User: My target is invasion associated locus B (IalB) protein from Kiloniellaceae. Where does my 66-residue minibinder sit on it?

Target: MTLMQKPAVKILAFALTATISLATGSALAEDSNKDLGEYKKWQAHSYVDAGAKVCNMWSEPTKHEEGGKQRGQIFAFITHRASSKRFHEVSFDMGYPLKSGSEVTVKIGSKTFKLFTQDSSAFAFKEDDKALVKAMRGGSTMIVTGESQRGTKTKDTYSLSGFTKAHNTISKACKAGKL

Starting binder: MRKLTKEEFIRLAREFVEKYDLPPRVLDRAIAEANTSDVDTGSFRQFRRDYRYAAGKLIAADDDDE

Predicted complex (target, then binder):
Amino acid sequence: MTLMQKPAVKILAFALTATISLATGSALAEDSNKDLGEYKKWQAHSYVDAGAKVCNMWSEPTKHEEGGKQRGQIFAFITHRASSKRFHEVSFDMGYPLKSGSEVTVKIGSKTFKLFTQDSSAFAFKEDDKALVKAMRGGSTMIVTGESQRGTKTKDTYSLSGFTKAHNTISKACKAGKL
Amino acid sequence: MRKLTKEEFIRLAREFVEKYDLPPRVLDRAIAEANTSDVDTGSFRQFRRDYRYAAGKLIAADDDDE
């Protein structure tokens, strides 16, 4: 029954197939980036990284004021890390090195949140994540302000249109439950 | 600058995150960037520079080899 012990040709074919399959194993649908849809200005994705499922949504500002300086990528993120049971984490990429020790301010209607910073990124404090997401679900526009290392202030305007649908989508995909 | 596919940019970003033991969020950013913009070797160089302080400035030495 095990008739292929001696032919080296079968080993080469198996090794090539195994190599190709293993090399593209990270491209398996469940191990790769999965598009969950675009909801107005908000995009939703899920992916698996080293067995850990992540559901993420992001948007770019619809208007930004940079004081004449070049900026990198500017994003708002809501992230669920299902395997570690970390849900509704809010963060931003500001596209420039933030002033050390500074806070980024997020305003939605009458609500204001202060975020801590590292490098070019700003993060909601853990105790604020849910309240900030609730504000985003109920809001129309989000204003994000920050200060560069050189003291230049920026103001980024995000649309919250489609936020609730995107948030529902990633929350279902990662089984985040209700806020 | 040589164009990169979305998949190649994400693969390079994953290798970078693993090499410097960076927070998983850095990969989240790379996936967003690759799905939002055309990416190339210049985009990847800038992506690495955005996290140079998190990686303890080891990135500058590696950049000189590219």

Reply: Its second helix lies against target strands bearing the aromatic Tyr47, Trp58, Phe75, Phe77 and Phe123, alongside the charged Asp49, Arg81 and Asp93. All structures and binding outcomes here are a model's predictions, not measurements.

User: What does S37R do?

Reply: The modelled interaction gets stronger, making this the best design so far. In the binder's loop, Ser37 only grazes target Gln73. The longer arginine hydrogen-bonds to it and forms a salt bridge with target Glu60, which probably explains the gain.

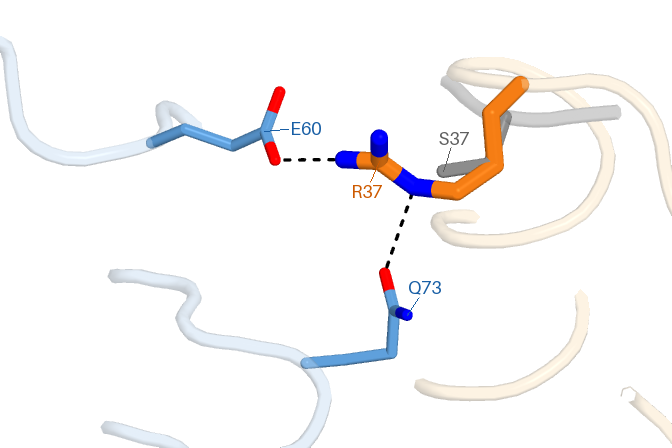
S37R beside target Glu60 and Gln73, with the old side chain gray, the new one orange and target residues blue. These views use one predicted model apiece and draw its polar contacts as dashes; the text counts only contacts that most of the models share.

User: Keeping that, what about R29W?

Reply: Binding becomes far less likely, by the model. On helix 2, arginine rests against target Gln73 and Asp93, whereas tryptophan meets Phe75. Binder Arg25 and Thr36 also lose contacts, suggesting that the bulky double ring disturbs its neighbours.

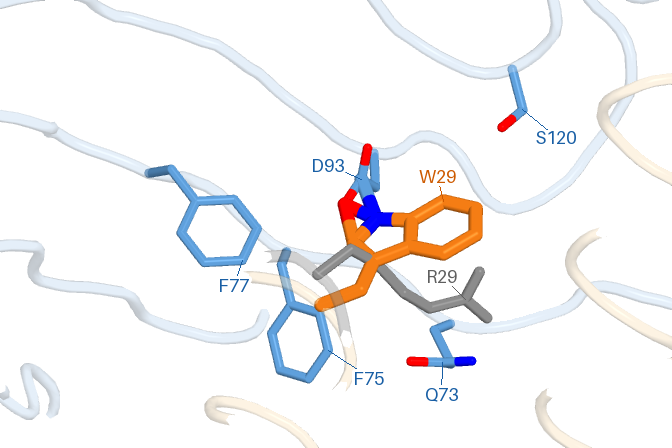
R29W with target Gln73, Phe75 and Asp93.

User: And A32L?

Reply: Predicted binding is much weaker, and the binder cannot be placed reliably. Its Ala32, on helix 2, nestles against target Trp58, Phe75 and Phe77, where leucine probably lacks room.

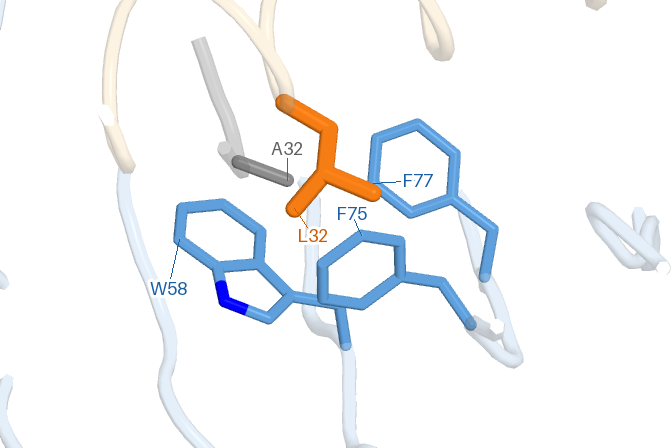
A32L with target Trp58, Phe75 and Phe77.

User: How does E33V fare?

Reply: It weakens the modelled interaction. Like glutamate, valine touches target Gln73 and Phe75 from helix 2. The cost may lie elsewhere: despite gains at binder Arg29 and Ile31, Arg14 loses its salt bridge to target Asp49, and binder Arg25 loses some packing.

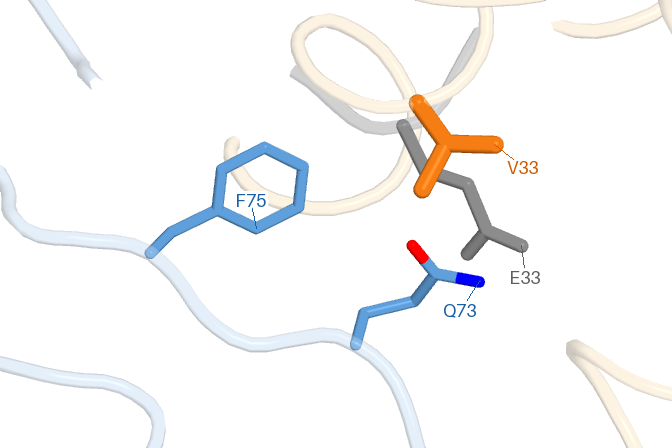
E33V with target Gln73 and Phe75.

User: What happens with D28E?

Reply: This variant is far less likely to bind, by the model. On helix 2, aspartate hydrogen-bonds to target Tyr47 and pairs with Arg81. Glutamate keeps the salt bridge but hydrogen-bonds to target Thr79 instead, so length appears to matter even when charge is preserved.

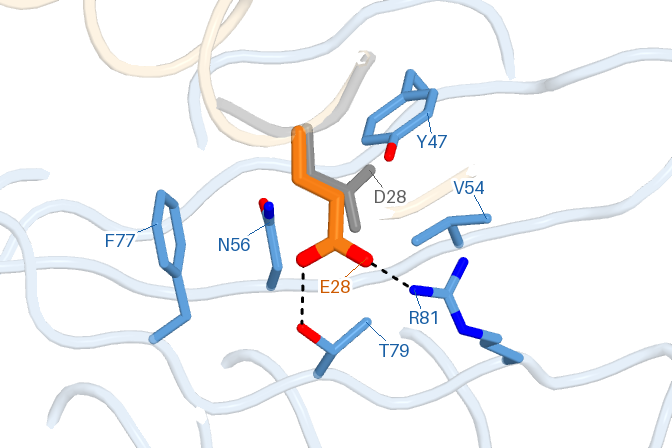
D28E with target Tyr47, Thr79 and Arg81.

User: And R14P/P24V?

Reply: The modelled interaction gets much weaker, with no dependable placement. Beforehand, binder Arg14 pairs with target Asp49, and binder Pro24 on helix 2 brushes target Arg81. Proline at 14 removes the charge and may distort helix 1, but either substitution could be responsible.

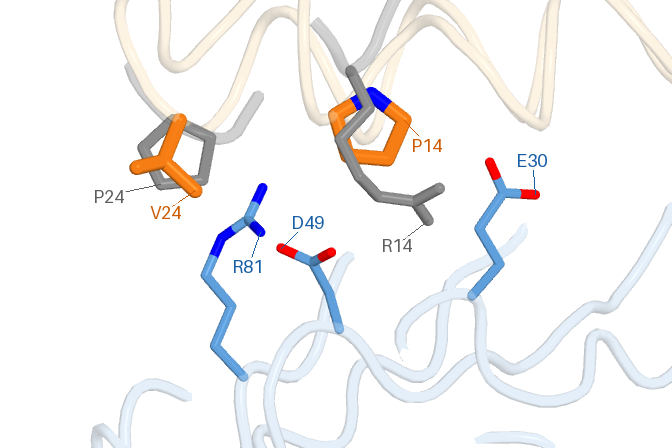
R14P/P24V laid onto the earlier pose, with target Asp49 and Arg81.

User: What about R25H/L27S?

Reply: By the model, binding is much less likely, and the pose is uncertain. On helix 2, Arg25 contacts target Phe77, Ser91, Asp93 and Phe123, while binder Leu27 skims target Tyr47 and Asp49. Histidine's shorter reach and serine's lack of hydrophobic surface could both contribute.

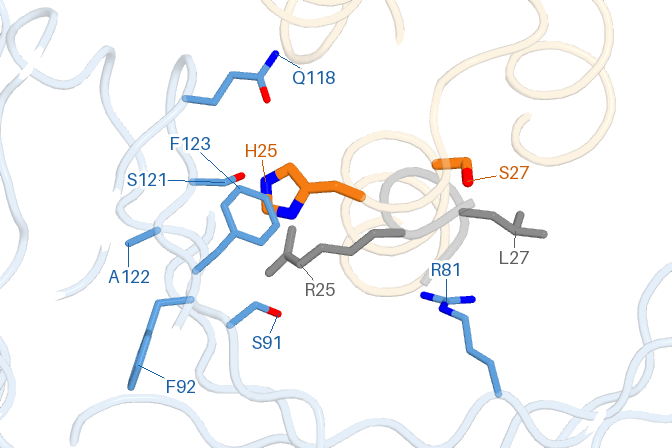
R25H/L27S laid onto the earlier pose, with target Ser91 and Phe123.

User: How about R25Y/E33Q/A55G?

Reply: Predicted binding strengthens, and this becomes the best design so far. Binder Tyr25 keeps only target Phe123 among arginine's partners, binder Gln33 keeps target Gln73 but leaves Phe75, and loop position 55 has no lasting contact either way. Binder Ile31 gains packing on target His45 and Trp58, perhaps offsetting losses such as binder Thr36's hydrogen bond to that tryptophan. No single substitution can take the credit.

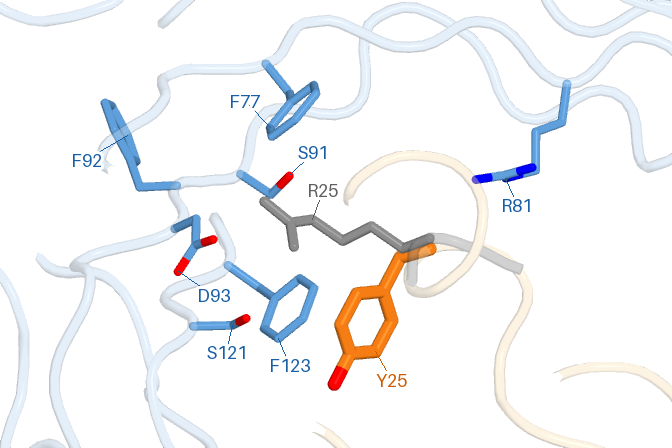
R25Y with target Phe77, Ser91, Asp93 and Phe123.

User: From there, what does Y51F/Y53G do?

Reply: The variant is more likely to bind, by the model, so both helix 3 substitutions carry forward. Position 51 loses a hydroxyl and grazes target Ser120 as well as Asp93. Position 53 loses its ring and still only skims target Asp119. These faint contacts don't explain the gain.

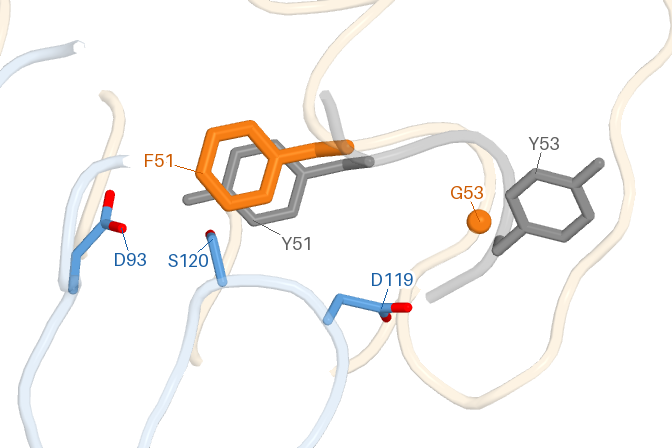
Y51F/Y53G with target Asp93, Asp119 and Ser120.

User: And Y25I?

Reply: The modelled interaction weakens sharply. Isoleucine still meets target Phe123, but a branched chain may suit that ring less than flat tyrosine does. Binder Glu18 also comes near target Asp49, a possible repulsion.

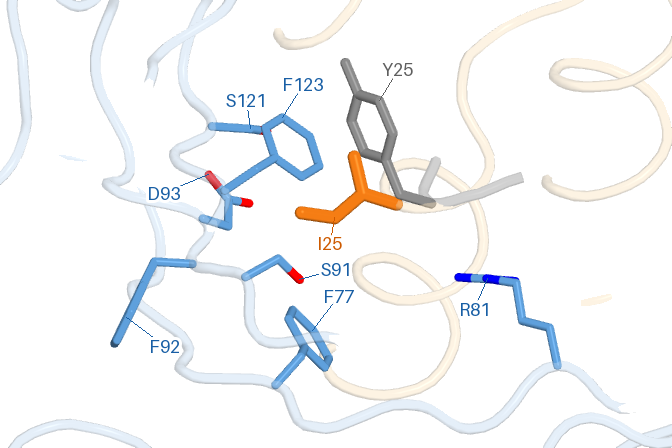
Y25I with target Phe77 and Phe123.

User: What does A32N do?

Reply: It makes binding less likely, by the model. Asparagine keeps alanine's aromatic partners, but binder Ile31 comes off target His45 and Trp58. A larger, polar amide seems a poor match for this hydrophobic patch.

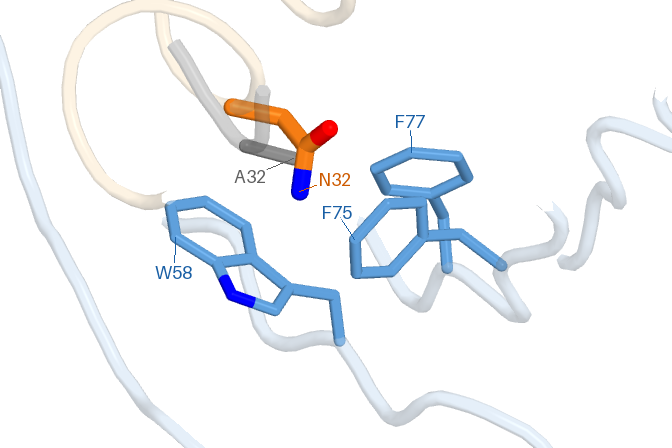
A32N with target Trp58, Phe75 and Phe77.

User: How does R29F fare?

Reply: The modelled interaction is essentially unchanged, and the best design so far keeps Arg29. Phenylalanine lies against target Phe75 and Asp93, as arginine now does, but without the salt bridge. That suggests packing can stand in for charge here.

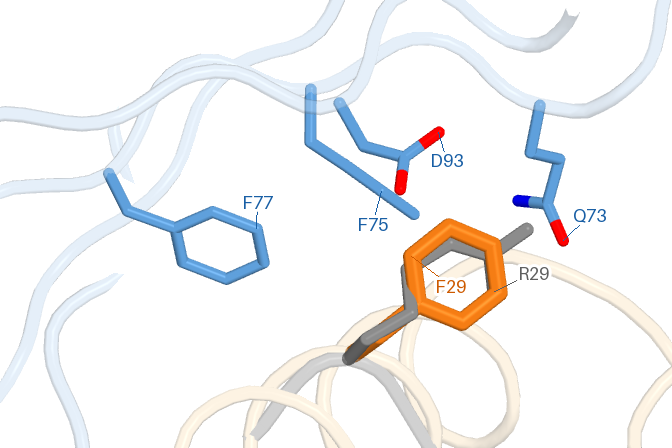
R29F with target Phe75 and Asp93.

User: And R29K?

Reply: Predicted binding gets weaker. Lysine retains the salt bridge to target Asp93, but trades Phe75 for Phe77 and a hydrogen bond to Ser121. Arginine and phenylalanine may do better because they can cover target Phe75 and Asp93 together, which neither lysine nor tryptophan does.

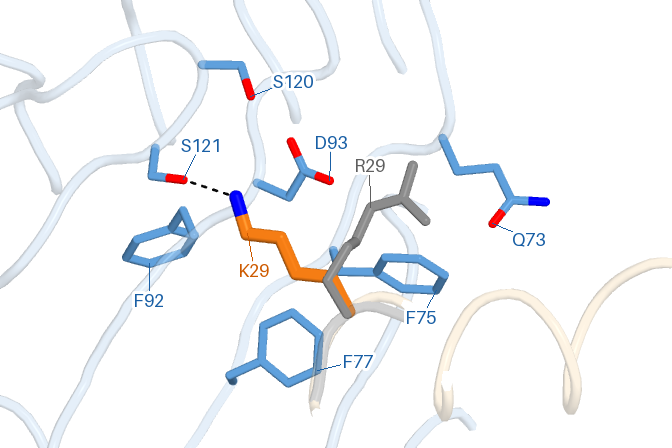
R29K with target Phe75, Phe77, Asp93 and Ser121.

User: What about F51R?

Reply: The model makes this variant far less likely to bind. Arginine turns a glancing contact with target Asp93 into a salt bridge, yet binder Arg29, Ile31 and Thr36 lose contacts with target Phe75, His45 and Gln73, respectively. The new charge may compete with binder Arg29 and unsettle helix 2.

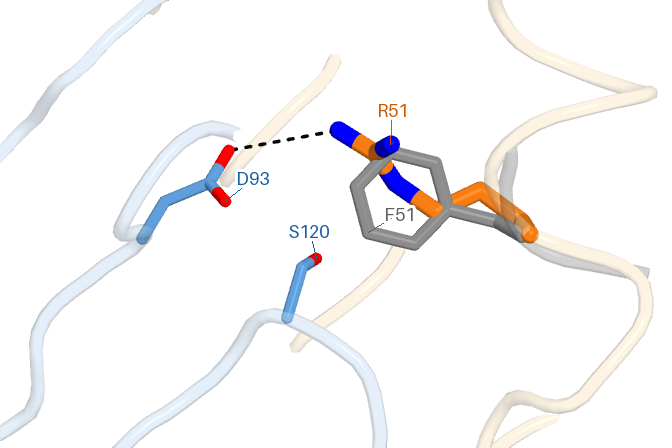
F51R with target Asp93 and Ser120.

User: What happens with Y25E?

Reply: A much weaker modelled interaction results. Glutamate leaves target Phe123 for salt bridges with Arg81 and Arg86, which apparently cannot replace tyrosine's aromatic packing.

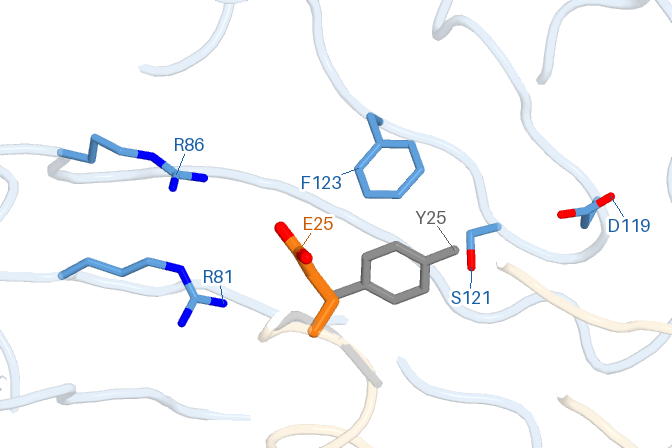
Y25E with target Arg81, Arg86 and Phe123.

User: And A32M?

Reply: Binding is far less likely, by the model. Methionine touches the same rings as alanine, but the binder shifts, and its Arg29 and Thr36 leave target Phe75. As with leucine and asparagine, size is the likely problem.

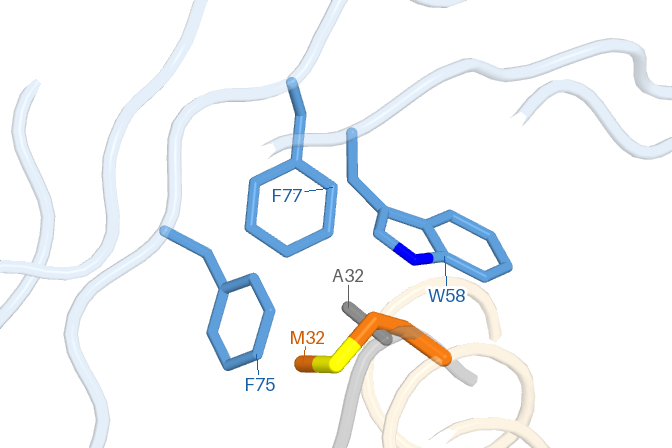
A32M with target Trp58, Phe75 and Phe77.

User: How about Q33G/A54V?

Reply: The modelled interaction gets weaker. Glycine reduces glutamine's packing on target Gln73 to a light touch, while binder loop position 54 brushes target Asp119 either way. Glycine may also loosen helix 2, though the two substitutions' effects cannot be separated.

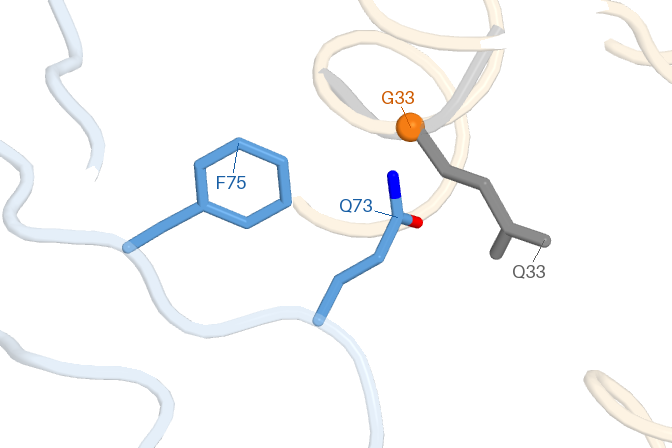
Q33G with target Gln73 and Phe75.

User: What does R14F/L27M/F51V do?

Reply: It greatly weakens predicted binding. Binder Phe14 replaces the salt bridge to target Asp49 with packing on that residue and Tyr47. Binder Met27 keeps leucine's contact with target Tyr47, and binder Val51 has no steady partner. The lost charge pair is plausibly costly, but is not isolated here.

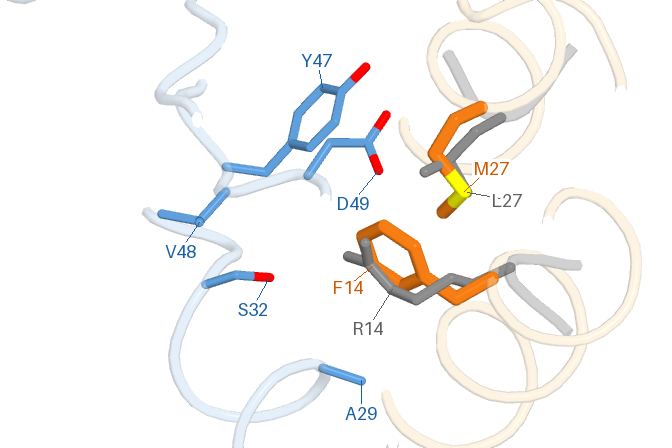
R14F/L27M with target Tyr47, Val48 and Asp49.

User: Which design is best overall?

Reply: The one carrying R25Y/E33Q/S37R/Y51F/Y53G/A55G. By the model, it is far more likely to bind than the start, and its interface is confidently predicted.

Final binder: MRKLTKEEFIRLAREFVEKYDLPPYVLDRAIAQANTRDVDTGSFRQFRRDFRGAGGKLIAADDDDE

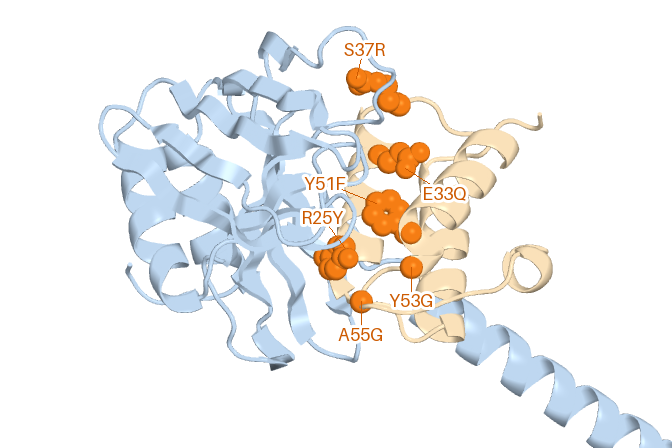
The final complex, with the target pale blue, the binder pale orange and side chains that differ from the start as orange spheres.

User: So what does this target want from a binder?

Reply: The predictions favor a helix fitted closely to the target's aromatic strands. At its centre, binder position 32 is best kept as small as alanine, facing target Trp58, Phe75 and Phe77. Beside it, the binder's hydrophobic Ile31 covers target His45, Tyr47 and Trp58. Tyrosine at binder position 25 suits target Phe123, while arginine or phenylalanine at 29 spans target Phe75 and Asp93.

Around that core, they favor polar partners of suitable reach: binder Asp28 for target Tyr47 and Arg81, binder Gln33 and Thr36 for target Gln73, and binder Arg14 and Arg37 for target Asp49 and Glu60, respectively.

They disfavor larger residues at binder position 32, glutamate at 28, tryptophan or lysine at 29, isoleucine or glutamate at 25, valine at 33 and arginine at 51. An added salt bridge looks useful at the edge of the site, but not where it costs packing on the aromatic core.